Designing a Minibinder for a Bacterial DUF302 Protein

The target is a bacterial protein containing DUF302, a domain of unknown function. Its binding site spans helices, strands and loops, offering hydrophobic side chains alongside charged groups and exposed backbone. The binder is a helical protein of 73 residues. Every structure and binding outcome described here is a computational prediction rather than a measurement.

Target sequence: MYAFDVTVNQSIEDAIETLTAVLKNHHLGIVSDVNVQAIIKNKLDEDIPGYRMLGACNPKLAKRVIDADPRAGTLLPCNIVASENDGKTTFYFMDPKTVFSLTDNEEILAVAKEADEILAKVKAELS

Starting binder sequence: SDEEEAILFLFFAIMAQLKQAGHAGALMEELYRLAKESKNARDFYDVARDVFEKNGYDLDLLDQAYRKQEANQ

Backbone model:
């Protein structure tokens, strides 16, 4: 399975604010935020529930990946989806060990293990 | 250092903006070299702006990345 999740009892905007603060405590900052709900409405004139595609980055870990293999930058940043349903928000975290298993590079696999441990703490703090 | 971390964050924020705009991996080698040579995030932003203009990329992508870096301070 390529993702793990946690559900919080907050609207999507409040949930993302909470996530951002928790991520910062673990040296992760949001580098991208794609509002899929707005894109679908604008491009297709269709309504969907709140759905945000977030990219989180620890620059020191990301640098280790790029230095080990510049092509591995295509696997960055760490993707986190926020999906709102029934007044609650579920975060889906990319599993770094699954995604980075696309390479045999030992340094990148070590970074994946560290990132997994950090995201497990982030999930626990949101629980 | 704090300056080095801020420069690297800005670099990855720029890469994320380029990826979202359909330019995944664009300018990566040149911008990474310039990031390593820069003294702080503002200096890196200034040289990255020259690179964006030279290569015809939308400066709004760079400015969005810079706002993400500032928010992360």
């Amino acid at each position: 399975m390529y993702a793990f999740d946690v559900t919080v009892n907050q609207s999507i905007e409040d949930a993302i604010e909470t996530l951002t603060a928790v991520l910062k405590n673990h040296h992760l900052g949001i580098v991208s935020d794609v509002n899929v709900q707005a894109i679908i409405k604008n491009k297709l004139d269709e309504d969907i529930p709140g759905y945000r595609m977030l990219g989180a980055c620890n620059p020191k870990l990301a640098k280790r990946v790029i230095d080990a293999d510049p092509r591995a930058g295509t696997l960055l940043p760490c993707n986190i989806v926020a999906s709102e349903n029934d007044g609650k928000t579920t975060f889906y975290f990319m599993d770094p060990k699954t995604v980075f298993s696309l390479t045999d590079n030992e340094e990148i696999l070590a970074v994946a293990k560290e990132a997994d441990e950090i995201l497990a703490k982030v999930k626990a703090e949101l629980s | 250092s704090d300056e080095e971390e801020a420069i690297l964050f800005l670099f990855f924020a720029i890469m994320a903006q380029l990826k979202q705009a359909g330019h995944a991996g664009a300018l990566m080698e040149e911008l990474y070299r310039l990031a390593k040579e820069s003294k702080n995030a503002r200096d890196f932003y200034d040289v990255a702006r020259d690179v964006f203009e030279k290569n015809g990329y939308d400066l709004d992508l760079l400015d969005q990345a810079y706002r993400k870096q500032e928010a992360n301070q």

In the starting model, binder helix 1 lies across the site, with F9, A13 and A16 against target V31 and F12 among target C57, P59, A62, K63, I66 and L76. Binder M28 and Y32, in helix 2, meet target I66, while K68 in helix 4 rests on target V31. Each design is made from the best design so far and compared with it. Substitutions always refer to the binder.

1. N72Y is predicted to improve binding. The asparagine in helix 4 only grazes the target, whereas tyrosine packs against target H27, L28, G29 and P59. Its broad ring probably covers a surface that the short amide leaves largely exposed. The substitution is carried forward.

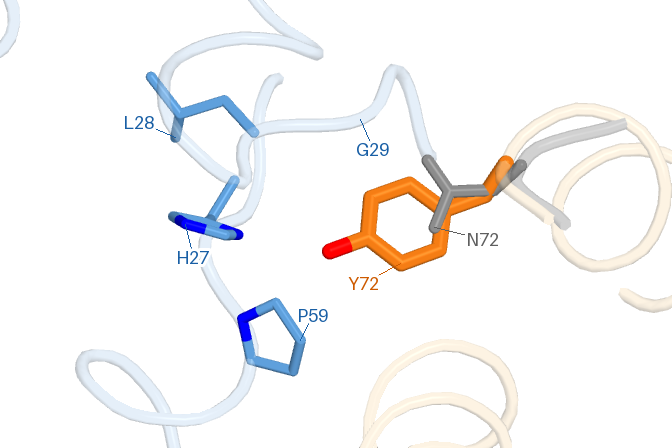
N72Y beside target H27, L28, G29 and P59, with the old side chain gray, the new one orange and target residues blue. Dashes in these pictures mark polar contacts in a single prediction; the discussion ignores those that don't recur across predictions.

2. With K19Q and M28F, the modelled interface deteriorates. In helix 1, K19 donates a hydrogen bond to the backbone of target L76, but the shorter glutamine finds no lasting partner. In helix 2, phenylalanine packs on target I66 where methionine met P70. Either change could be responsible, and neither is kept.

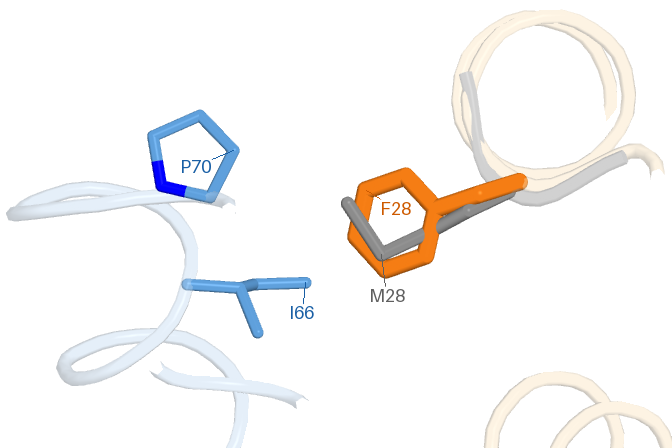
M28F with target I66 and P70.

3. E5G and Y32I are predicted to impair binding severely, leaving no reliable placement of the binder. E5 had rested on target P59, while Y32 packed on target I66 and hydrogen-bonded to D67. Isoleucine cannot supply that bond, and glycine may loosen helix 1. Both are discarded.

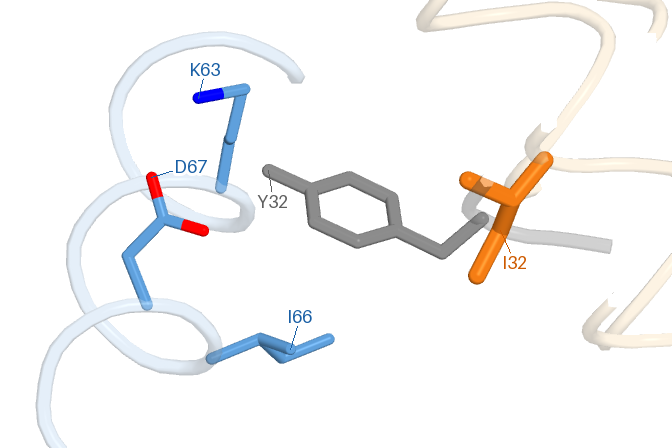
Y32I near target K63, I66 and D67.

4. A16I is predicted to impair binding. Isoleucine retains the contact with target V31 and adds P77, but binder Q20, a turn further along helix 1, loses target V34. The branched side chain may hold the helix away from the surface, so alanine stays.

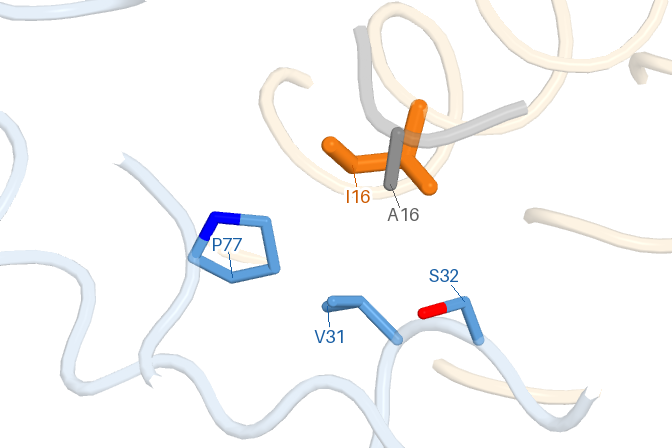
A16I with target V31, S32 and P77.

5. The modelled interface deteriorates sharply with F9Y and M28I, which are set aside. Tyrosine keeps the packing on target G29, V31 and P59 and adds a hydrogen bond to the I30 backbone, while isoleucine makes only glancing contact around target P70. Binder Y72 loses target L28 and takes over from binder Q73 in bonding to target K24. Accommodating the hydroxyl may disturb this region, although weaker packing at position 28 could also contribute.

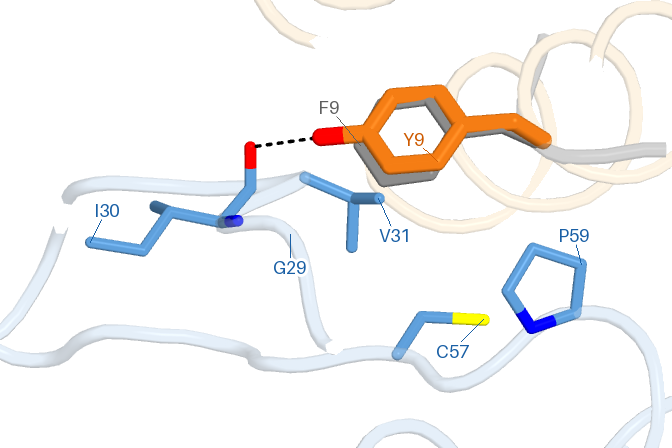
F9Y among target G29, I30, V31, C57 and P59.

6. E5I and K68F together are predicted to improve binding. Position 5 shifts from target P59 to K60. In helix 4, lysine touched only target V31, but phenylalanine spreads over the strand at I30, V31 and S32, and binder Q17 gains a hydrogen bond to the V31 backbone. Fuller coverage of the strand is a plausible cause, though neither substitution is tested alone. Both enter the best design so far.

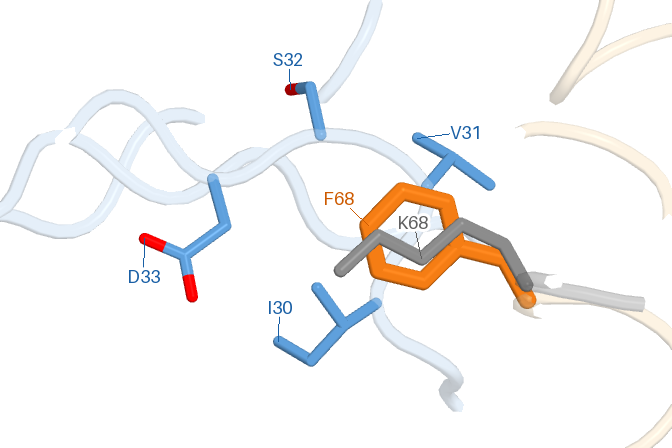
K68F beside target I30, V31, S32 and D33.

7. Combining F9Y and F12Y is predicted to impair binding greatly, and the binder has no dependable pose. The phenylalanines had covered target V31, P59 and the patch around C57, A62 and I66. Hydroxyls may be hard to fit or solvate in these largely nonpolar surroundings. The phenylalanines remain.

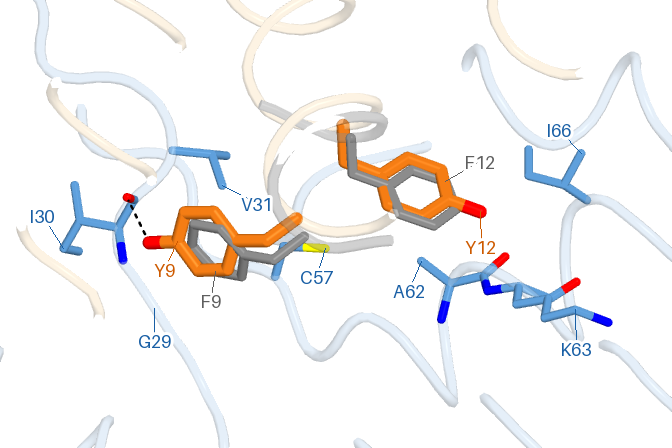
F12Y and F9Y with target G29, I30, V31, C57, A62, K63 and I66.

8. Under A16Q and Y72E the modelled interface deteriorates drastically, with no convincing arrangement of the chains. Glutamine puts a larger, polar group where alanine met target V31. Glutamate removes the ring that covered target H27 to G29 and P59 and bonded to the H27 backbone. Either could be costly, and both are dropped.

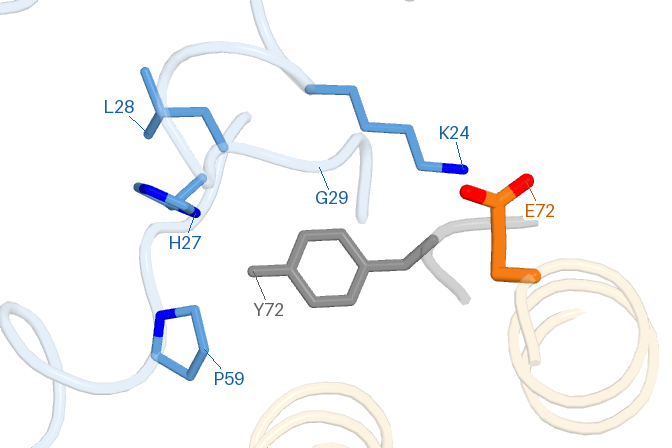
Y72E laid onto the earlier design's pose, with target K24, H27, L28, G29 and P59.

9. Q20W with Y72R is predicted to impair binding. Tryptophan keeps target V34 and reaches M53, and binder F68 picks up target D33. Arginine, however, merely brushes target K24, giving up the tyrosine's packing and hydrogen bond. That loss may outweigh the added contacts, and the pair is not retained.

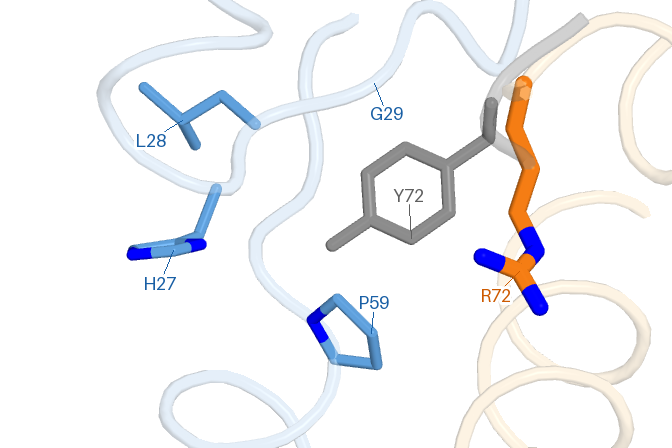
Y72R with target H27, L28, G29 and P59.

10. F12W and F68T are predicted to impair binding heavily, yielding no trustworthy pose. Tryptophan may be too large for the space between target C57, A62 and I66, while threonine is probably too small to cover target I30 to S32. Their effects cannot be separated, and neither is adopted.

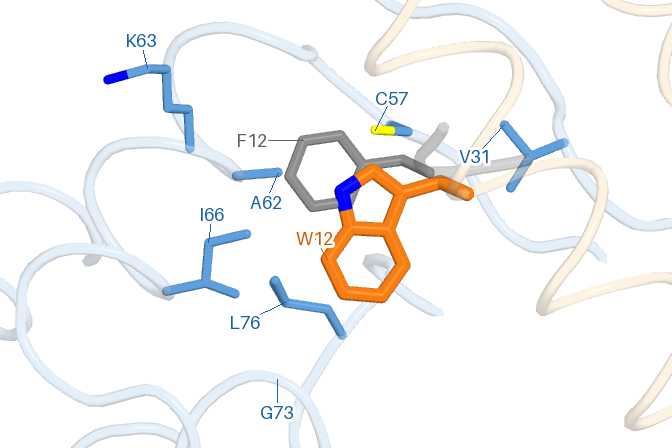
F12W among target V31, C57, A62, K63, I66, G73 and L76.

11. The modelled interface improves with D43E and Q69M. Neither position, in helices 3 and 4 respectively, contacts the target consistently before or after, although binder M28 regains target P70. The contacts offer little explanation, and an effect on the binder's own fold is possible. Both are carried forward.

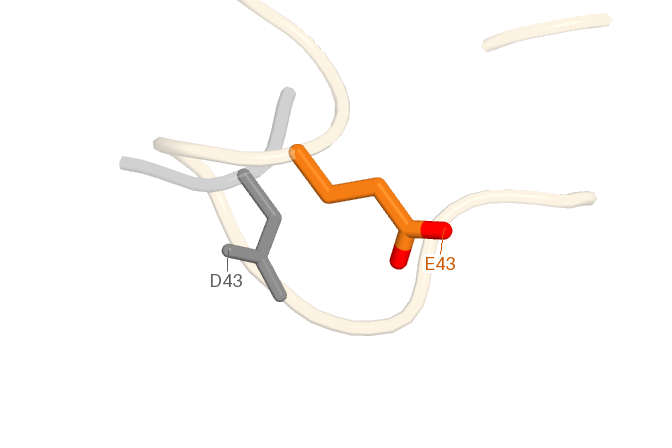
D43E, with no target residue close enough to be drawn.

12. F68M and Y72N cause a large deterioration of the modelled interface. Methionine still touches target I30, V31 and S32, but asparagine only skims target K24 and G29. Reversing the substitution from design 1 probably explains some of the loss, and methionine may also fit less well than a ring. Both aromatic residues stay.

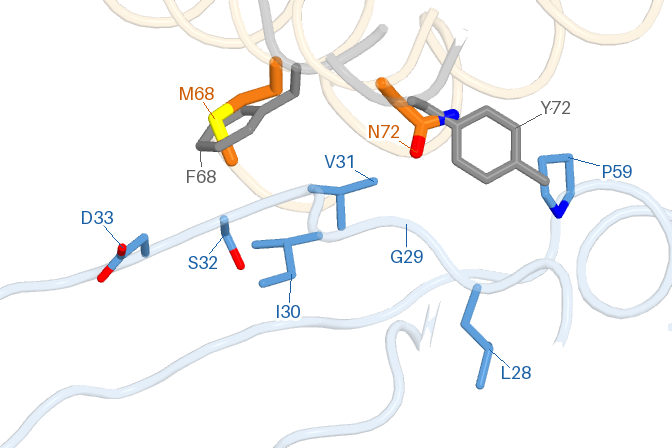
F68M and Y72N with target L28, G29, I30, V31, S32, D33 and P59.

13. F11Y and Y72Q are predicted to impair binding and are not kept. Position 11 in helix 1 loses target I66, as does binder M28. Glutamine retains target G29 and hydrogen-bonds to K24 and the L28 backbone, but no longer packs on H27, L28 or P59. Polar contacts may be a poor replacement for the ring, though F11Y could share the cost.

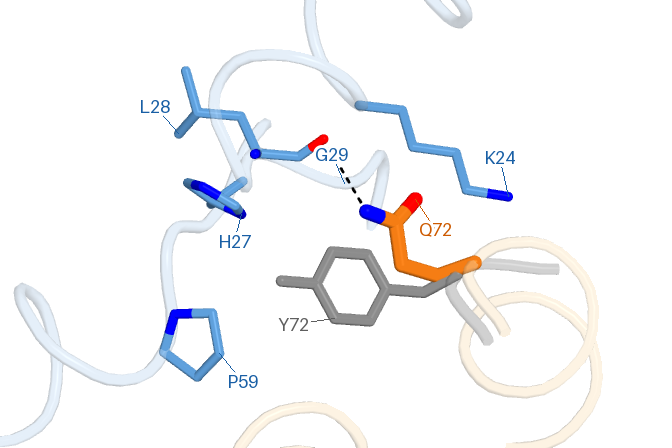
Y72Q with target K24, H27, L28, G29 and P59.

14. E3R and L27G are predicted to improve binding, and both join the best design so far. Neither position 3 in helix 1 nor position 27 in a loop has a persistent target contact in either form. Altered charge or loop flexibility might matter, but the contacts do not account for the gain.

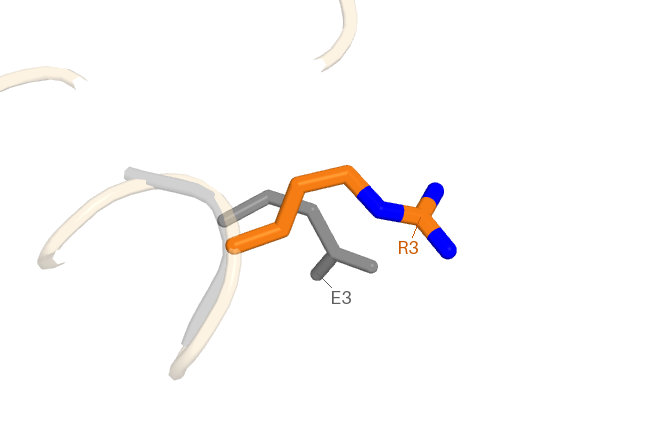
E3R, with no target residue near enough to appear.

15. With F12M and A13F, the modelled interface deteriorates severely and no pose is well supported. Methionine removes the ring from the patch around target C57, P59 and I66, while phenylalanine adds bulk where alanine sat against target V31. A gap and a clash are both plausible. The pair is abandoned.

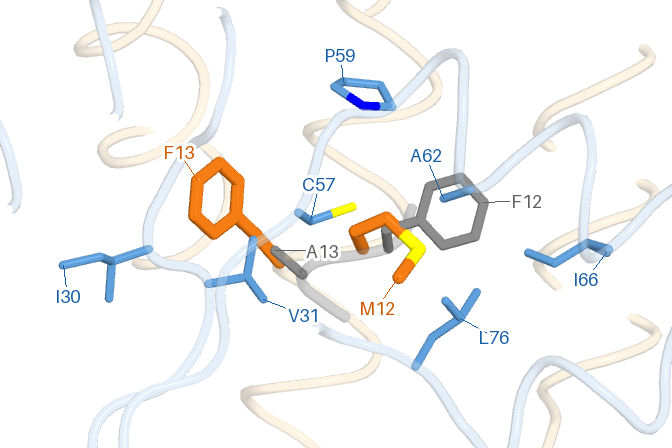
F12M and A13F with target I30, V31, C57, P59, A62, I66 and L76.

16. Q17Y is predicted to impair binding markedly. This helix 1 position loses its hydrogen bond to the backbone of target V31, instead packing on S32 and bonding to the D33 backbone. Binder Q20 also gains a bond to target S32. These additions evidently do not compensate, suggesting that glutamine fits the strand better, and it is retained.

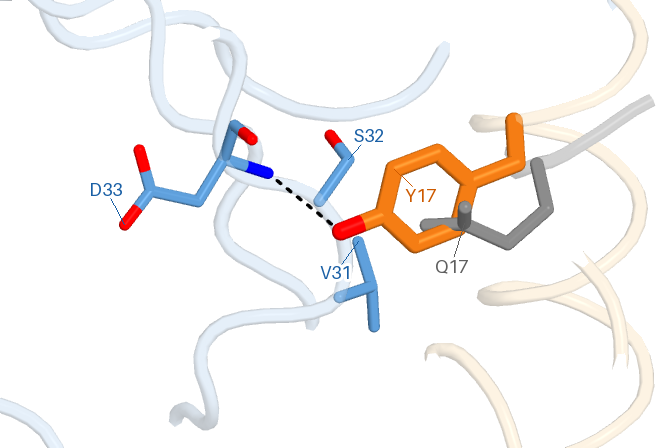
Q17Y beside target V31, S32 and D33.

17. For L8M and F11W, the modelled interface deteriorates greatly. Leucine packed on target P59 and K63, whereas methionine scarcely reaches P59. Position 11 has no stable contact as either residue, yet binder M28 loses target P70 and Y32 loses its packing on target I66. The larger ring may displace helix 2, though L8M is not excluded as the cause. Neither is kept.

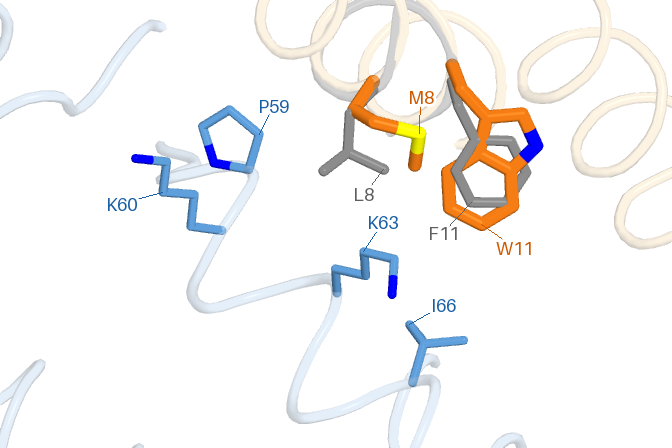
L8M and F11W near target P59, K60, K63 and I66.

18. I5A and M28Q leave predicted binding essentially unchanged. Alanine gives up target K60 and only grazes P59. Glutamine exchanges packing on target I66 and P70 for a hydrogen bond to the P70 backbone. These positions appear to allow some latitude, unless the effects cancel, and the best design so far stands.

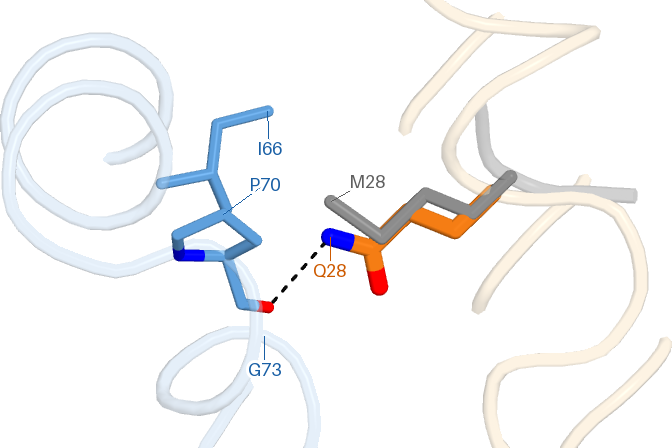
M28Q with target I66, P70 and G73.

The best design overall is design 14, which carries E3R, E5I, L27G, D43E, K68F, Q69M and N72Y. Its interface is modelled with confidence, and it is predicted to bind far better than the starting design.

Final binder sequence: SDREIAILFLFFAIMAQLKQAGHAGAGMEELYRLAKESKNAREFYDVARDVFEKNGYDLDLLDQAYRFMEAYQ

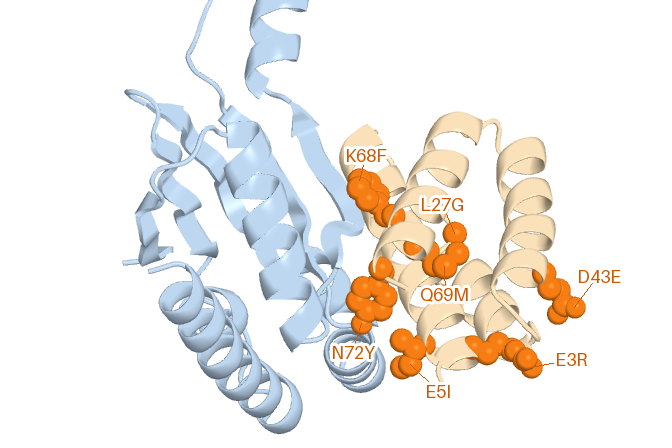
The final complex, with the target pale blue, the binder pale orange and side chains that differ from the start shown as orange spheres.

The predictions favor an aromatic core: binder F9 over target G29, V31 and P59, F12 in the patch around target C57, A62 and I66, F68 along target I30 to S32, and Y72 across target H27 to G29 and P59. They favor small residues at binder positions 13 and 16, facing target V31, and leucine at position 8 against target P59 and K63. Around this core, the preferred polar contacts run from binder Q17 to the target V31 backbone, K19 to the target T74 and L76 backbone, and Y32 to target D67. Binder positions 5 and 28 seem more adaptable.

The models argue against hydroxyls at binder positions 9 and 12, added bulk at 11, 13, 16 and 17, and loss of the rings at 12, 68 and 72. Much of this evidence comes from paired substitutions; only the preferences for Y72 over asparagine, A16 over isoleucine and Q17 over tyrosine are isolated. Throughout, additional contacts are no guarantee of better predicted binding when they come at the expense of existing ones.